Target, a nitroreductase family protein from Gammaproteobacteria: MPKPDFSVRRAAAGVDTQFVQRWSPRDYLPDAVDAQHLKAIFDAARWSPSCYNDQPWRFVTCTAQSHAKFLSCLVEANQAWAANAPVLGFAIARLHFSHNGKPNAHAVFDTGAAWMALNLQAHQFGYHAHGMAGVDFGAAEKLLEIDTQREKVVCAFTIGLVNPQGNEPITERNALESVWQQR

Starting design, a 64-residue minibinder: SDEEYFEERRGLIDRAEFLAKVLAKAVKKGSDPEIVRSFASNLARTQEFLADYEREFAESLASR

The predicted pose of the binder on its target:
């Protein structure tokens, strides 16, 4: 299978290739994701750590029948490319700790950790996920029956196989010294 | 299973119908040409995939 040219992504010695070779495509194939793989992808997410083990994340994905409804909740520019991704979904964060009802300042952070875990599991099966902020949040909240005092739609996402005939550019990363310093 | 085939087929039909609708809307309101082309391309890909999917199922029926 052809792969993107990852040579522009230079990592320090010892970094696992799964981190360098995971990327966010747009040129999806309409082929369905295997149901057992999809189950494993979302199972992997739930093993992410969280503050007080609160596990504030949940993910809602479309069915074949609801795909168009999910797609309609994206802004037009994202509808245009996400249309062929067989899996459309939303990452949702619960905003208050379950054990005491107080605001959970880490709800979105922990949901992002779970979202990255599902990305890596999807990649391990040969699928790719792409998160996006270009969402009609009002429409998504209505579709998903979100009480915005209790939950937040964090982002939308796609999962699917990538067109092997595609020629999408691979993004780079800022230098390590802009990300991490010892003090 | 045959039931999974018909469910997936219905989903692809609904997706193609939605894409045709949003393509028409994008043309009417003068959306960015790249967006219009992407809708058109993805509609065509969905229709081609559906045709291939239907052909594969028909072949499987003929082999029974």
């Amino acid at each position: 299978m052809p792969k993107p040219d990852f040579s522009v992504r230079r990592a320090a010695a010892g970094v696992d290739t799964q981190f360098v070779q995971r990327w966010s495509p747009r040129d999806y194939l309409p082929d369905a994701v295997d149901a057992q793989h999809l189950k494993a992808i979302f199972d992997a997410a739930r093993w992410s750590p969280s503050c007080y083990n609160d596990q504030p994340w949940r993910f809602v994905t479309c069915t074949a029948q609801s795909h168009a409804k999910f797609l309609s909740c994206l802004v037009e520019a994202n509808q245009a490319w996400a249309a062929n991704a067989p899996v459309l979904g939303f990452a949702i964060a619960r905003l208050h700790f379950s054990h005491n009802g107080k605001p959970n300042a880490h709800a979105v952070f922990d949901t992002g950790a779970a979202w990255m875990a599902l990305n890596l599991q999807a990649h391990q099966f040969g699928y790719h996920a792409h998160g996006m902020a270009g969402v009609d949040f009002g429409a998504a909240e209505k579709l998903l029956e979100i009480d915005t005092q209790r939950e937040k739609v964090v982002c939308a996402f796609t999962i699917g196989l990538v067109n092997p005939q595609g020629n999408e550019p691979i993004t780079e990363r800022n230098a390590l010294e802009s990300v991490w310093q010892q003090r | 299973s045959d039931e999974e085939y018909f469910e997936e087929r219905r989903g692809l039909i609904d997706r193609a119908e939605f894409l045709a609708k949003v393509l028409a809307k994008a043309v009417k309101k003068g959306s960015d040409p790249e967006i219009v082309r992407s809708f058109a391309s993805n509609l065509a890909r969905t229709q081609e995939f559906l045709a291939d999917y239907e052909r594969e199922f028909a072949e499987s029926l003929a082999s029974r």

The binder's two helices meet a largely helical target surface from Ala64 to Asn84, beside a loop carrying Asp27, Tyr28 and Pro30. All structures and outcomes here are computed predictions, with nothing measured in a laboratory. Every edit is to the binder.

## Design 1

What does p.Phe49Tyr do in helix 2? Predicted binding is essentially unchanged, so the start remains the current lead. Either ring rests against target Pro30 and Asp31, and the added hydroxyl finds no new partner.

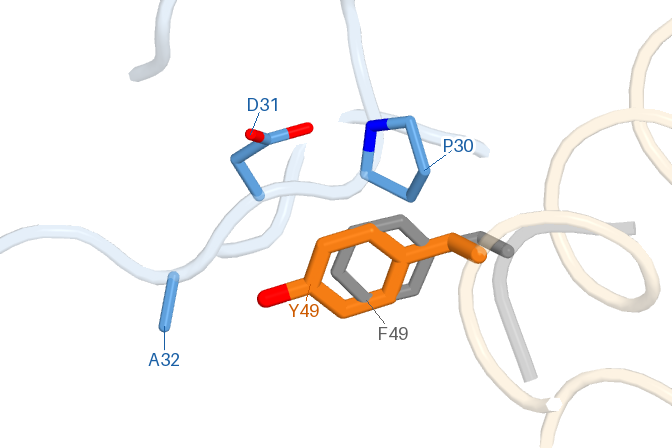
p.Phe49Tyr, with the old side chain gray, the new one orange, and target Pro30, Asp31 and Ala32 blue. The close-ups each come from a single predicted structure, whose polar contacts are dashed; the text follows the consensus of the predictions, so the two can differ.

## Design 2

How do p.Ser38Gln and p.Phe49Leu fare in helix 2? Predicted binding is improved, and both are kept. Gln38 gives up serine's hydrogen bond to the target Ala80 backbone but reaches across Ala80 to Trp81. The smaller Leu49 keeps target Pro30 and loses Asp31. Other contacts shift too, and neither edit can take sole credit.

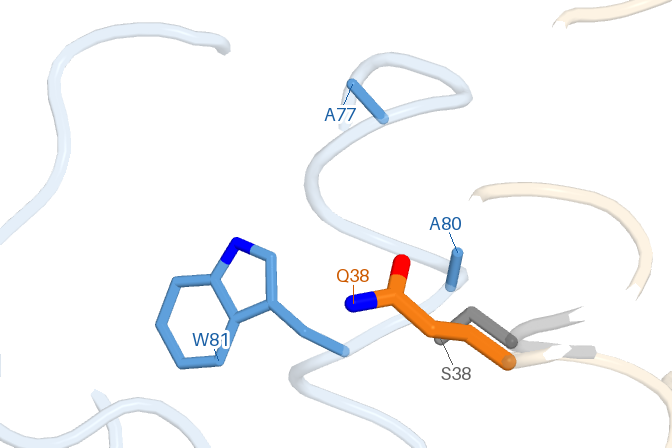
p.Ser38Gln beside target Ala77, Ala80 and Trp81.

## Design 3

What follows from p.Glu8Ile in helix 1? With predicted binding improved, this becomes the current lead. Glutamate only grazes target Ala64, whereas isoleucine settles against it. A nonpolar side chain probably suits that methyl group better than a charged one.

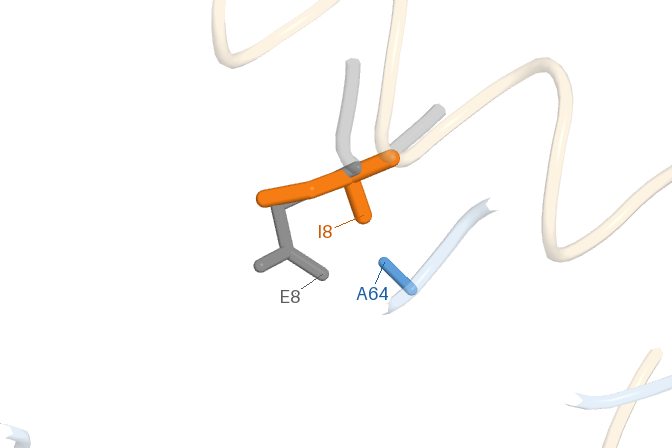
p.Glu8Ile beside target Ala64.

## Design 4

What happens with p.Asp14Phe, p.Phe18Thr and p.Arg45Trp? Predicted binding is greatly reduced, and the edits are dropped. In the current lead, helix 1's Phe18 lies against target Leu71, Ser72 and Gln79, helix 2's Arg45 hydrogen-bonds to the target Tyr28 backbone, and Asp14 is peripheral. Losing those contacts may matter, but the variant cannot be placed reliably.

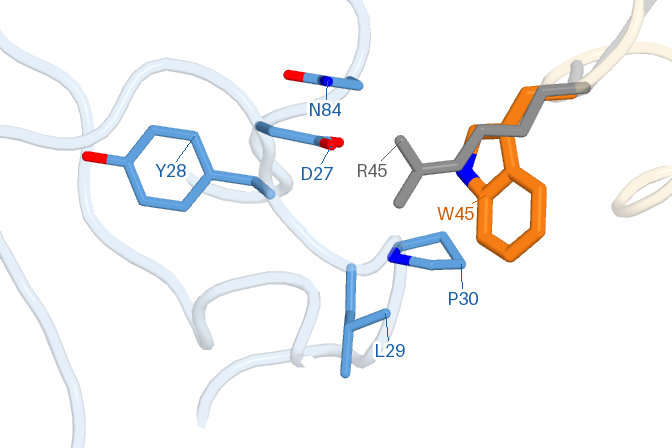
p.Arg45Trp, overlaid on the earlier design's pose, near target Asp27, Tyr28, Pro30 and Asn84.

## Design 5

How does p.Phe39Leu fare in helix 2? Predicted binding is sharply reduced, so the current lead stands. Phe39 spans target Glu76, Gln79 and Ala80. Leucine may fill that space poorly among its present neighbours, though no dependable pose is available to confirm this.

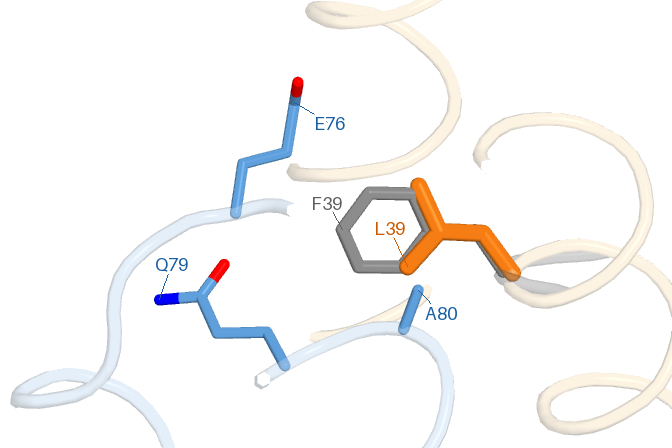
p.Phe39Leu beside target Glu76, Gln79 and Ala80.

## Design 6

What comes of p.Glu7Pro, p.Asn42Ser and p.Tyr53Thr? Predicted binding is improved, and all three carry forward. In helix 2, Ser42 preserves asparagine's hydrogen bond to the target Ala80 backbone and trades packing against Ala83 and Asn84 for a hydrogen bond to Asn84. Binder Pro7 only skims the target, and position 53 has no lasting contact before or after. Serine's compact fit is a plausible cause, but is not tested alone.

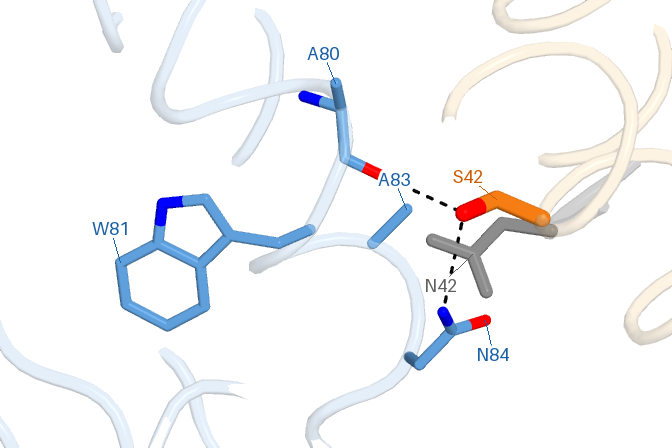
p.Asn42Ser beside target Ala80, Trp81, Ala83 and Asn84.

## Design 7

What do p.Arg10His, p.Ser31Tyr and p.Phe39Gln do together? They leave predicted binding greatly reduced and are discarded. Binder Arg10 is marginal, but Ser31, in the connecting loop, hydrogen-bonds to target Glu76, against which Phe39 also packs. A bulky tyrosine and a polar glutamine could disturb this patch, although the variant's placement is uncertain.

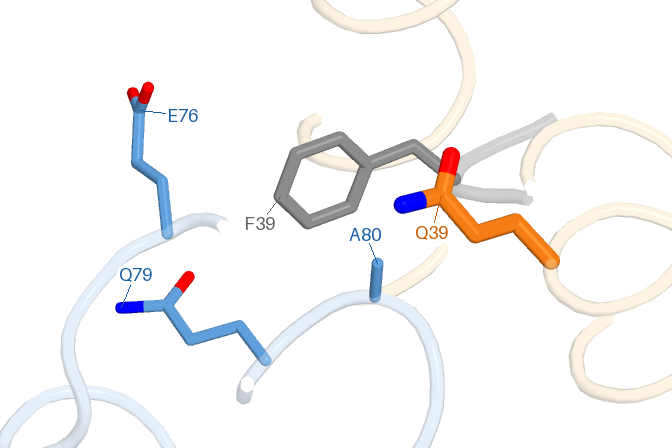
p.Phe39Gln beside target Glu76, Gln79 and Ala80.

## Design 8

How does helix 1 take p.Pro7Met, p.Asp14Ile and p.Phe18Thr? Predicted binding is steeply reduced, and the current lead stays. Of the replaced residues, only Phe18 makes substantial contact, with target Leu71, Ser72 and Gln79. No trustworthy pose emerges. Threonine, also present in design 4, may be too short and polar, but both designs change binder Asp14 as well.

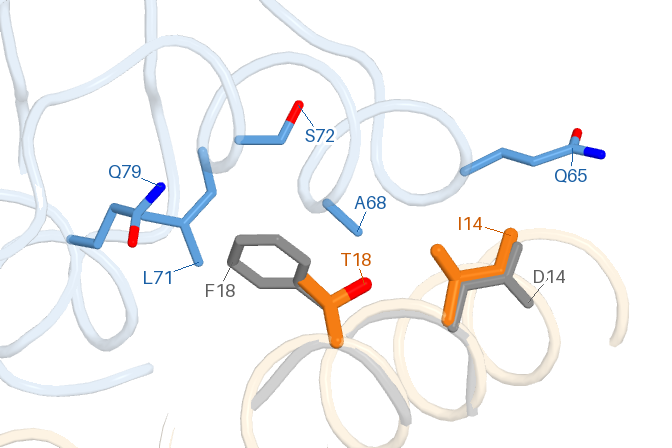
p.Phe18Thr and p.Asp14Ile, overlaid on the earlier design's pose, near target Gln65, Ala68, Leu71, Ser72 and Gln79.

## Design 9

What is the effect of p.Pro7Tyr? Predicted binding is reduced, so proline stays. Proline merely brushes target Ala64 and Gln65, while tyrosine packs against both and hydrogen-bonds to Thr63. These added contacts do not explain the decline.

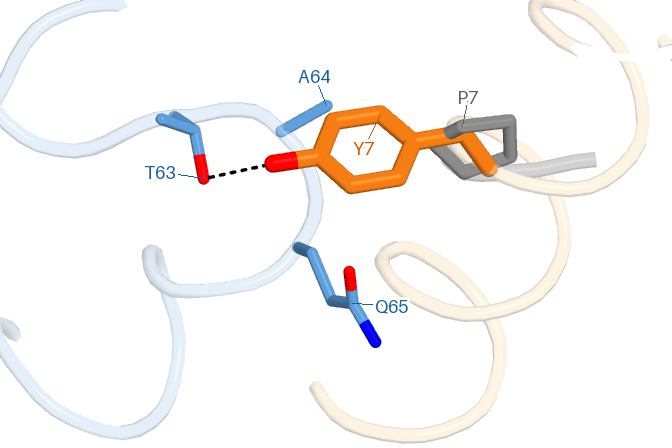
p.Pro7Tyr beside target Thr63, Ala64 and Gln65.

## Design 10

What does p.Lys29Gln do in helix 1? It leaves predicted binding about unchanged and is not adopted. A salt bridge with target Glu76 becomes a hydrogen bond, suggesting that a neutral donor can stand in for the positive charge.

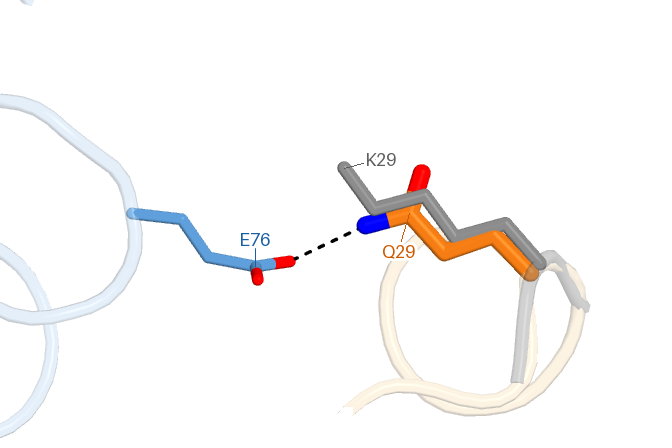
p.Lys29Gln beside target Glu76.

## Design 11

What results from p.Asp14Phe, p.Ser42Asp and p.Arg45Tyr? Predicted binding is heavily reduced, and none is kept. Binder Asp14 and Arg45 touch the target only lightly in the current lead, while Ser42 hydrogen-bonds to target Ala80 and Asn84. Charged aspartate cannot donate to a backbone carbonyl as serine can. That may contribute, but the variant has no reliable pose to inspect.

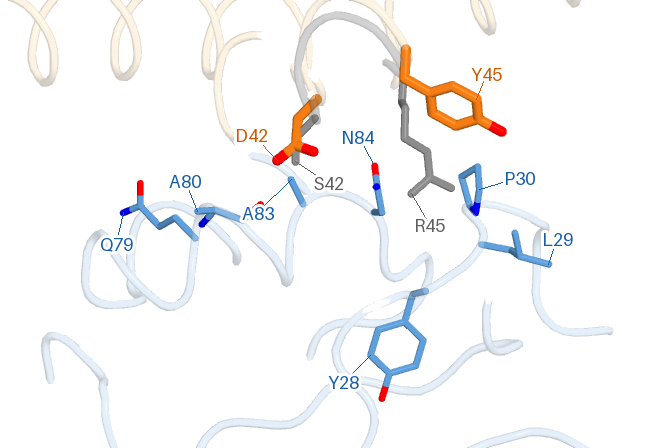
p.Arg45Tyr and p.Ser42Asp near target Tyr28, Pro30, Ala80 and Asn84.

## Design 12

How do p.Phe18Leu, p.Lys29Arg and p.Ser31Thr compare with the current lead? Predicted binding is reduced, and they are set aside. Leu18 retains target Leu71 and Ser72 but loses Gln79, and Arg29 preserves the salt bridge with target Glu76. Thr31 loses serine's hydrogen bond to that glutamate, and binder Ile35 slips off it too. A looser hold on Glu76 is one possible cause.

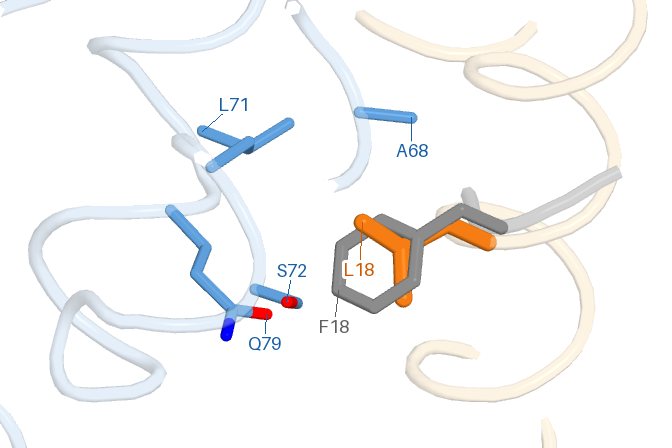
p.Phe18Leu beside target Ala68, Leu71, Ser72 and Gln79.

## Design 13

What happens with p.Phe6Arg, p.Phe18Leu and p.Phe39Leu? Predicted binding is improved, making this the current lead. Leu18 keeps target Leu71 and Ser72 and gains Ala68, while Leu39 retains only target Ala80. Both lose target Gln79, which binder Val22 now meets. Position 6 makes no stable contact either way.

The same p.Phe39Leu is very costly alone in design 5, so context matters. Perhaps the two smaller side chains let the helices settle differently, but Arg6 or the edits from design 6 could also contribute.

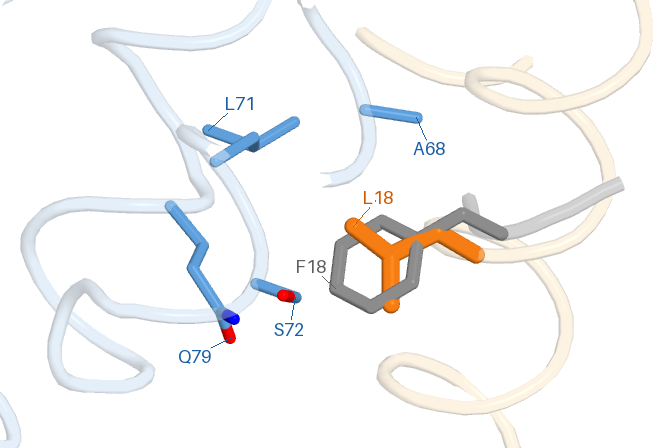
p.Phe18Leu near target Ala68, Leu71, Ser72 and Gln79.

## Design 14

What follows from p.Leu19Phe, p.Ile35Met and p.Leu49Met? Predicted binding is greatly reduced, so the current lead holds. There, Leu19 meets target Ala83, Ile35 meets target Glu76 and Ala77, and Leu49 meets target Pro30. All the replacements are nonpolar, which hints at a problem of shape, though the new complex is too uncertain to show it.

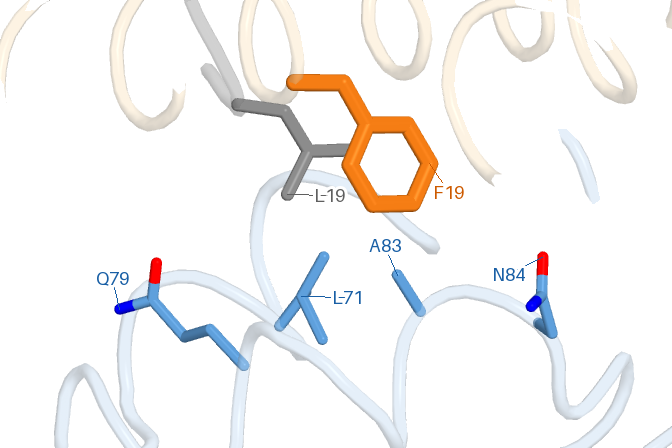
p.Leu19Phe beside target Leu71, Gln79, Ala83 and Asn84.

## Design 15

How do p.Ile8Thr, p.Val22Arg and p.Ser42His fare? Predicted binding is sharply reduced, and they are dropped. Binder Ile8 now only grazes target Ala64, but Val22 sits against target Gln79, and Ser42 hydrogen-bonds to target Ala80 and Asn84. Arginine and histidine may crowd these spots, although no credible pose supports a firm explanation.

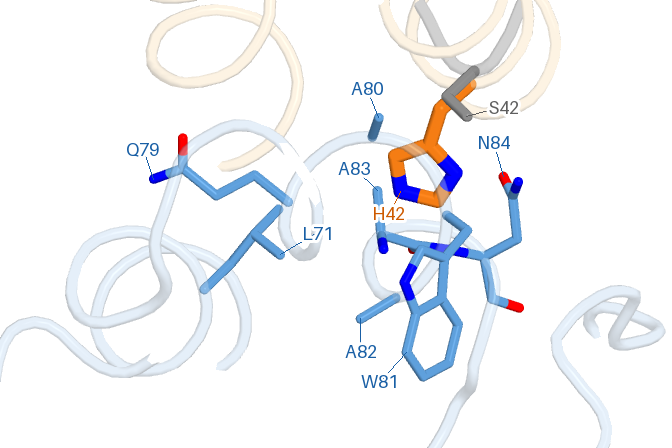
p.Ser42His, overlaid on the earlier design's pose, near target Gln79, Ala80, Ala83 and Asn84.

## The resulting binder

Design 13 is the best overall, with predicted binding greatly improved over the start. It carries p.Phe6Arg, p.Glu7Pro, p.Glu8Ile, p.Phe18Leu, p.Ser38Gln, p.Phe39Leu, p.Asn42Ser, p.Phe49Leu and p.Tyr53Thr.

Its sequence: SDEEYRPIRRGLIDRAELLAKVLAKAVKKGSDPEIVRQLASSLARTQELLADTEREFAESLASR

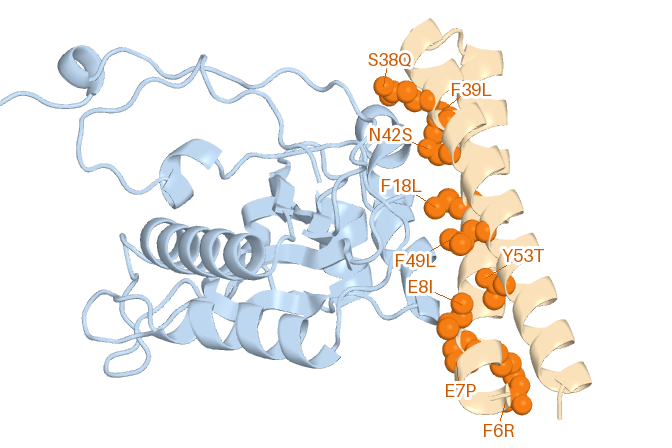
The final complex, with the target pale blue, the binder pale orange, and side chains that differ from the start as orange spheres.

## What this target wants

The predictions favor moderately sized nonpolar side chains along the target's helical surface: binder Leu18 against Ala68, Leu71 and Ser72, Leu19 against Ala83, Val22 against Gln79, Ile35 against Glu76 and Ala77, and Leu39 against Ala80. The leucines at 18 and 39 are favored only in the design that has both. Binder Gln38 adds packing on target Ala80, and Leu49 covers target Pro30.

Hydrogen-bond donors surround this core. Binder Ser42 engages target Asn84 and the Ala80 backbone, Arg15 reaches target His67 and the Ala83 backbone, and Arg45 pairs with target Asp27 and the Tyr28 backbone. Target Glu76 is held by binder Ser31 and Lys29, with glutamine about as good at 29.

The predictions disfavor tyrosine at binder position 7, despite its extra contacts. They also disfavor combinations that put polar residues at 18 or 39, aspartate or histidine at 42, aromatics at 45, methionines at 35 and 49, or larger side chains at 19, 22 or 31, though none of these changes is tested alone.